Mutating a nanobody against a putative sensory transduction regulator from Paracoccus homiensis

Target: MRSIVASLCLASLTAFGAAAQVPGDADVIEILMQERGFAVQRSIDQFGDPQIRSQIDGTRFSIYFYECAPGPCGSIQFVALFDGQPPPDPRRLNSWNRDFRFAKTYADRSGDVVVEMDVSLTDDGIGRNNFYDILDRWRVTLAEFRRYHNR

Starting nanobody, numbered sequentially along the chain: QVQLVESGGGLVQAGGSLRLSCAASGATLEDFIMTWFRQAPGKEREFVAAVDWSTGRTTYLPSVKGRFTISRDNAKNTVYLQMSSLKPEDTAVYYCGGVKKDRSRLNGELDYWGQGTQVTVSS

All structures and outcomes here are model predictions, not experimental measurements.

The first step mutates the binder's Leu106 to Phe and Glu109 to Tyr, both in CDR3. Leu106 packs against Val79, Leu81 and Val114 on the target's strands, while Glu109 only grazes the target's Arg109. In a word, the prediction is better, and the pair becomes the running best. Phe106 trades Leu81 for the target's Tyr64, and Tyr109 lies against the target's Arg109. Aromatic rings plausibly suit both surfaces, but neither mutation can be credited alone.

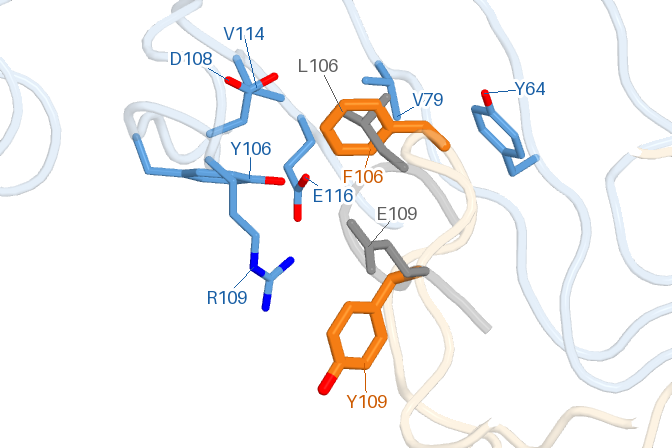
Leu106 to Phe and Glu109 to Tyr near the target's Tyr64, Val79, Arg109 and Val114, with old side chains gray, new ones orange and target residues blue. Dashes in these pictures mark polar contacts in a single prediction; the discussion ignores those that don't recur across predictions.

Next, the binder's Phe106, resting on the target's Tyr64, Val79 and Val114, goes to Tyr. The predicted hold on the target is tighter, and the mutation is kept. The ring retains its partners, reaches Leu81 and hydrogen-bonds to the target's Asp108. Tyrosine probably fits because this hydrophobic patch has an acidic edge that can accept its hydroxyl.

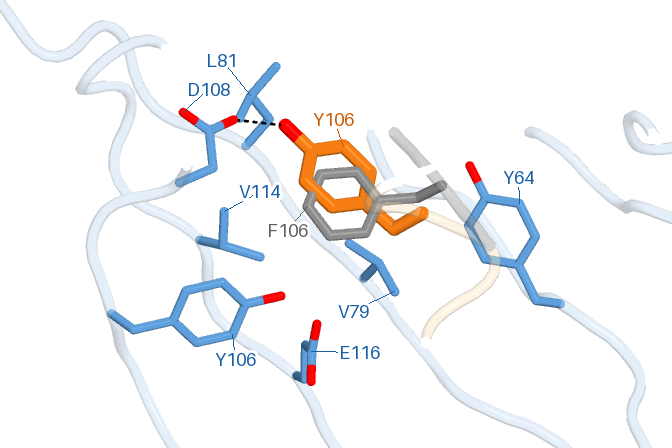
Phe106 to Tyr among the target's Tyr64, Val79, Leu81, Asp108 and Val114.

The binder's Arg57 and Tyr106 then both go to Ser. Arg57, in CDR2, forms a salt bridge with the target's Asp49, hydrogen-bonds to the Cys68 backbone and leans on Cys68 and Ala69; Tyr106 covers the patch just described. With these mutations, predicted binding is greatly weakened, and the running best stands. No reliable pose emerges. Serine is probably too short for either job, though the two effects cannot be separated.

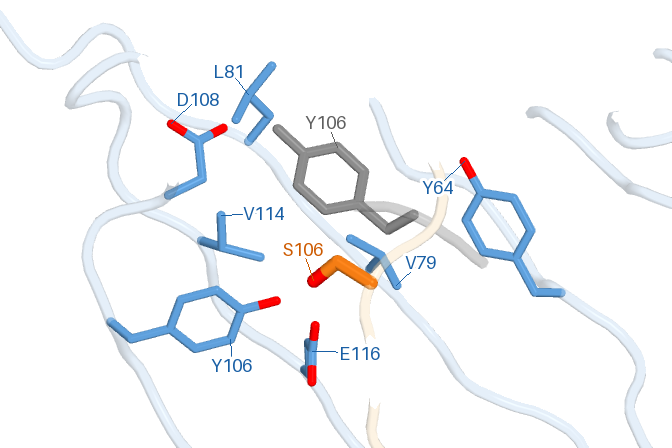
Tyr106 to Ser, overlaid on the earlier pose, near the target's Tyr64, Val79, Leu81 and Asp108.

In CDR1, Thr35 touches the target's loop residue Phe47 and is mutated to Lys. Set against the running best, this variant is predicted to be a much weaker binder and is dropped. Lys35 bonds to that residue's backbone and pairs with the target's Asp49, but the binder's Arg57 loses its links to Asp49 and the Cys68 backbone. The new salt bridge seems to displace an established one.

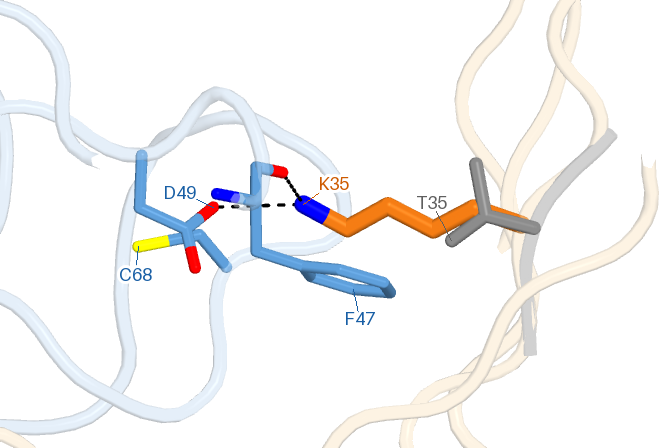
Thr35 to Lys beside the target's Phe47, Asp49 and Cys68, with the old binder overlaid on the new pose.

The following step turns CDR3's Arg103, which merely brushes the target's Tyr66, into Gly. The prediction, in short, is far worse, so Arg103 stays. The model cannot place the variant with confidence. So faint a contact does not explain this; glycine may make the loop too flexible.

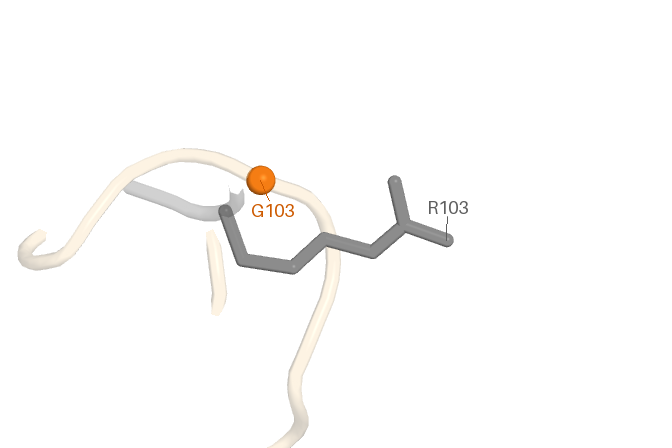
Arg103 to Gly, with no target residue close enough to draw.

Leu110, a CDR3 residue lying against the target's Phe47, is changed to Arg. The modelled hold is looser, and the mutation is discarded. Arg110 finds no lasting partner, and the binder's Thr35 also loses touch with that phenylalanine. A long, charged side chain is probably a poor substitute in a snug hydrophobic spot.

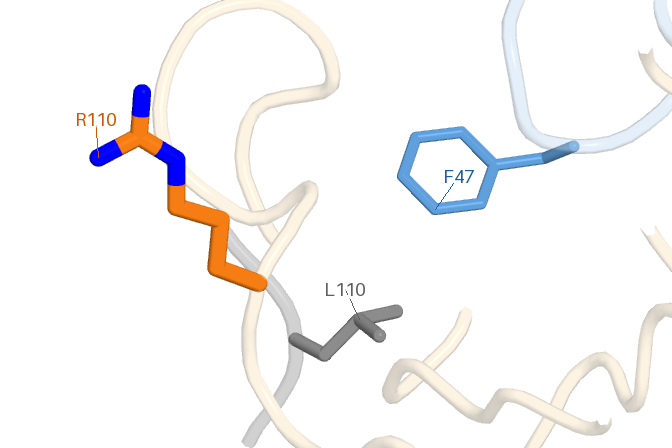
Leu110 to Arg near the target's Phe47.

The binder's Arg57, which engages the target's Asp49, Cys68 and Ala69, now goes to Ile on its own. Introduced into the running best, this weakens predicted binding and is not kept. Ile57 touches only Ala69, and several contacts elsewhere fade. Isoleucine can neither pair with an acid nor donate a side-chain hydrogen bond, which likely explains the loss.

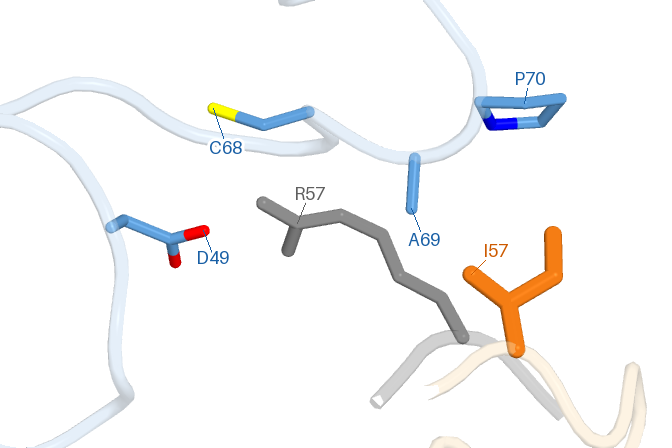
Arg57 to Ile near the target's Asp49, Cys68, Ala69 and Pro70.

Back in CDR1, Ile33 sits against the target's Phe47 and is mutated to Leu. The variant is predicted to be a stronger binder and becomes the running best. Leu33 touches the same residue, so the contacts do not explain the gain. Its different branching may fit the ring more comfortably.

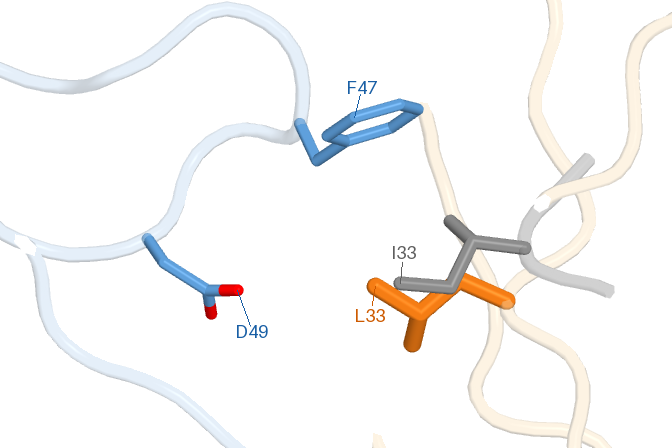
Ile33 to Leu beside the target's Phe47 and Asp49.

Ser104 in CDR3, only lightly touching the target's Gln46, Tyr66 and Glu116, goes to Lys. Summed up in a word, the prediction is better, and Lys104 is carried forward. It forms salt bridges with the target's Asp45 and Asp49, hydrogen-bonds to the Phe65 backbone and packs between Phe47 and Tyr66. The binder's Tyr106 gains a backbone hydrogen bond to Tyr66, while its Arg105 gives up Asp45. Lysine appears to take over this site, laying its hydrocarbon stem along the rings and bringing its charge to the acids.

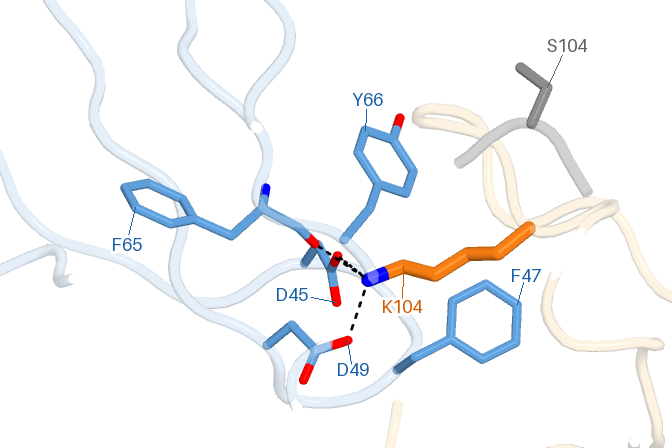
Ser104 to Lys among the target's Asp45, Phe47, Asp49, Phe65 and Tyr66, with the old binder overlaid on the new pose.

The binder's Thr35, still against the target's Phe47, is next changed to Ala. The computed hold is looser, so threonine remains. Ala35 keeps the contact and the binder's Phe37 joins in, leaving no obvious explanation. Taken with the lysine result, this suggests that threonine is about the size the space allows.

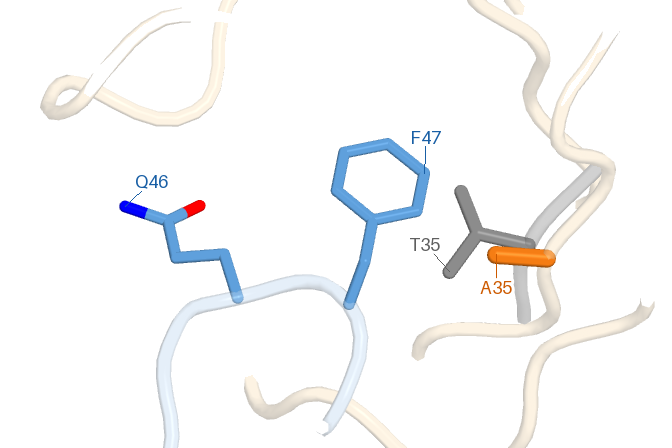
Thr35 to Ala near the target's Gln46 and Phe47.

The binder's Tyr109, which at this point just skims the target's Phe47, goes to Arg. Predicted binding is sharply weakened, and the running best is unchanged. The new arginine lies against the target's Arg109, while the binder's Lys104 leaves Asp45 and Phe47 and ends up near the target's Glu116 and Lys104. Repulsion between like charges is a likely cause.

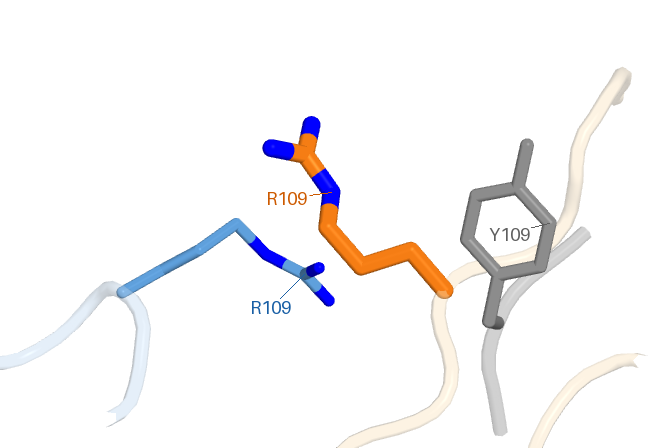
Tyr109 to Arg beside the target's Arg109.

The next step combines Thr55 to Tyr with Lys104 to Thr. Thr55, in CDR2, has no steady partner, whereas the binder's Lys104 bridges to the target's Asp45 and Asp49. This variant is expected to bind far more weakly than the running best and is set aside. The pose shifts, Tyr55 finds no partner either, and Thr104 only grazes the target's Tyr66 and Gln77. Losing the lysine is a plausible cause, but it is not isolated here.

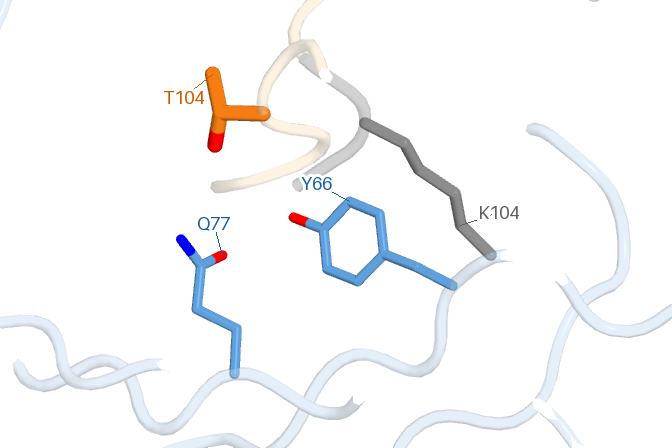
Lys104 to Thr near the target's Tyr66 and Gln77, with the old binder overlaid on the new pose.

The binder's Thr55, still free of steady contacts, then goes to Asp, along with Arg105 to Tyr. Arg105 now only brushes the target's Phe47, Tyr66 and Tyr106. The predicted verdict is far worse, and neither mutation is kept. No dependable pose is found. Both changes make the binder more negative, which may be unwelcome near the target's acids, but their shares are unknown.

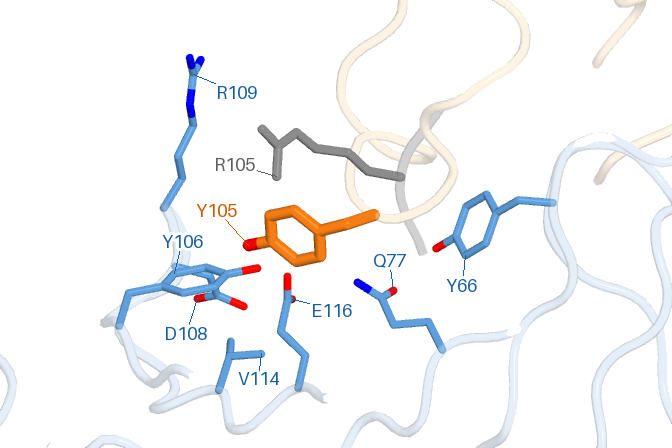
Arg105 to Tyr, overlaid on the earlier pose, near the target's Tyr66, Tyr106 and Glu116.

The binder's Leu110, packed against the target's Phe47, is mutated to Phe. The predicted hold is much looser, so leucine stays. Phe110 touches the same residue, and the contacts do not account for the drop. Since arginine also fares poorly here, the position may need leucine's size and shape as well as its hydrophobicity.

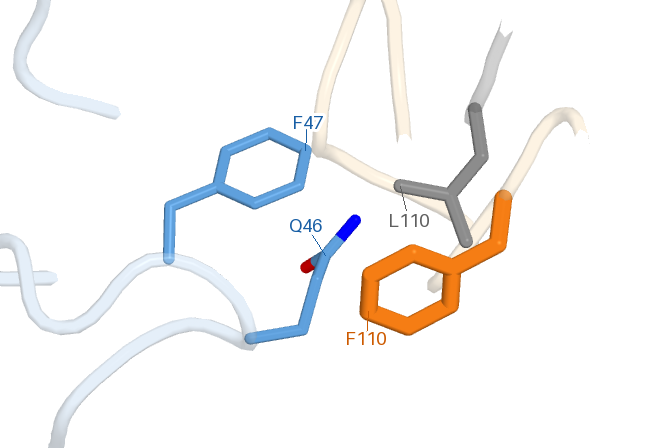
Leu110 to Phe beside the target's Gln46 and Phe47.

The binder's Arg105, with its light touch on the target's Phe47, Tyr66 and Tyr106, goes to Val. This mutation severely weakens predicted binding and is rejected. The model settles on no trustworthy pose. The old contacts are too slight to explain that, so the arginine may contribute through its charge or by shaping CDR3.

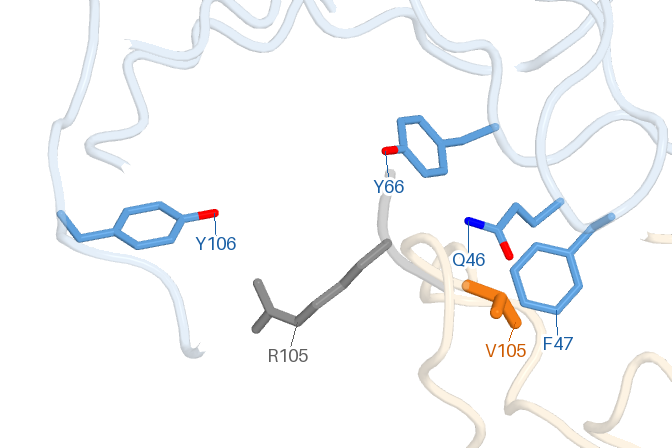
Arg105 to Val, overlaid on the earlier pose, near the target's Gln46, Phe47, Tyr66 and Tyr106.

The binder's Lys104, reaching between the target's Phe47 and Tyr66 to Asp45 and Asp49, is replaced with Trp. Against the running best, the variant is modelled as a far weaker binder and goes no further. Its placement is uncertain. Tryptophan lacks the charge for the acids and is probably too bulky for the gap.

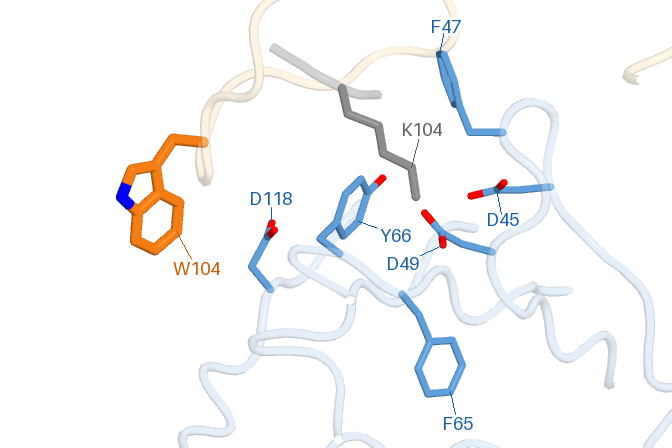
Lys104 to Trp, overlaid on the earlier pose, among the target's Asp45, Phe47, Asp49 and Tyr66.

Another step pairs Glu30 to Ser with Lys104 to Asn. Glu30, in CDR1, has no steady contact, while the binder's Lys104 holds the target's Asp45 and Asp49. In a word, the prediction is worse, and the running best stands. Ser30 also lacks a partner. Asn104 hydrogen-bonds to the target's Gln77, Tyr106 and Glu116, and the binder's Arg105 returns to Asp45. These bonds may only partly replace the lysine's, though an effect of Ser30 cannot be excluded.

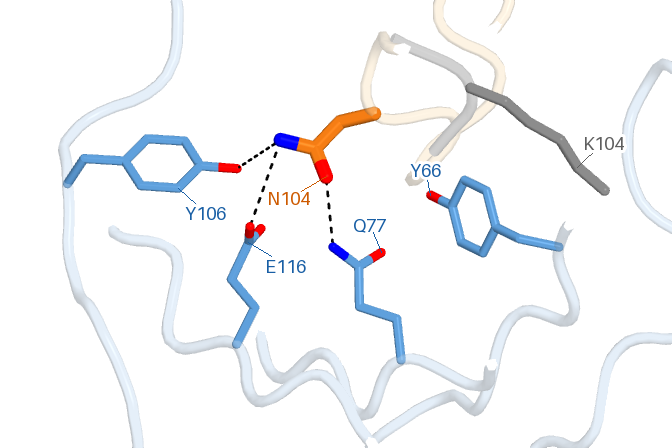
Lys104 to Asn near the target's Tyr66, Gln77, Tyr106 and Glu116, with the old binder overlaid on the new pose.

In CDR2, Thr59 hydrogen-bonds to the backbone of the target's Phe47 and rests on Gly48; it is mutated to Gln. The computed hold is far looser, and the mutation is dropped. Gln59 bonds to the target's Asp49 as the pose shifts, the binder's Arg57 loses Asp49, and its Lys104 loses Asp45. The longer side chain probably cannot sit so close to the target's backbone without moving its neighbors.

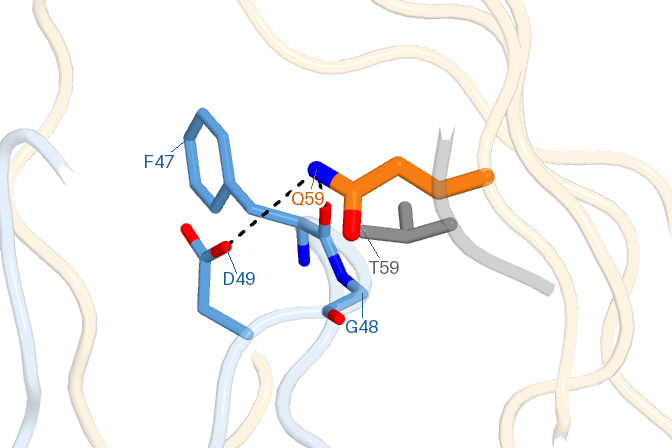
Thr59 to Gln near the target's Phe47, Gly48 and Asp49.

The best design overall carries Ile33 to Leu, Ser104 to Lys, Leu106 to Tyr and Glu109 to Tyr. It is predicted to bind far better than the starting nanobody, with a confidently modelled interface.

Final sequence: QVQLVESGGGLVQAGGSLRLSCAASGATLEDFLMTWFRQAPGKEREFVAAVDWSTGRTTYLPSVKGRFTISRDNAKNTVYLQMSSLKPEDTAVYYCGGVKKDRKRYNGYLDYWGQGTQVTVSS

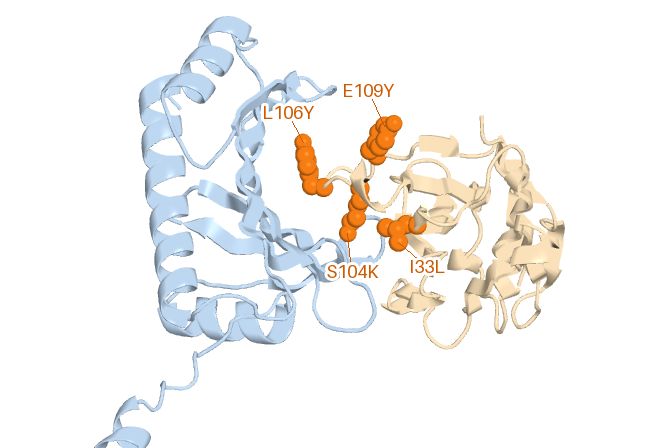
The whole final complex, with the target pale blue, the binder pale orange and side chains that differ from the start as orange spheres.

Against this target, the predictions favor a close-fitting cradle for its Phe47, built from the binder's Leu33, Thr35, Val99, Leu110 and framework Phe47. They favor long, positive side chains at binder positions 57 and 104, with arginine serving the target's Asp49 and Cys68 backbone and lysine serving Asp45 and Asp49. At binder position 106 they favor tyrosine, whose ring covers the target's Tyr64, Val79, Leu81 and Val114 while its hydroxyl reaches Asp108. A short threonine suits position 59, against the target's backbone.

The predictions argue against extra bulk or charge at binder positions 35 and 110, trimming position 35 to alanine, a positive charge facing the target's Arg109, and new bonds to its Asp49 that displace the binder's Arg57. They also favor keeping the binder's Arg103 and Arg105, which appear to matter more than their light contacts suggest.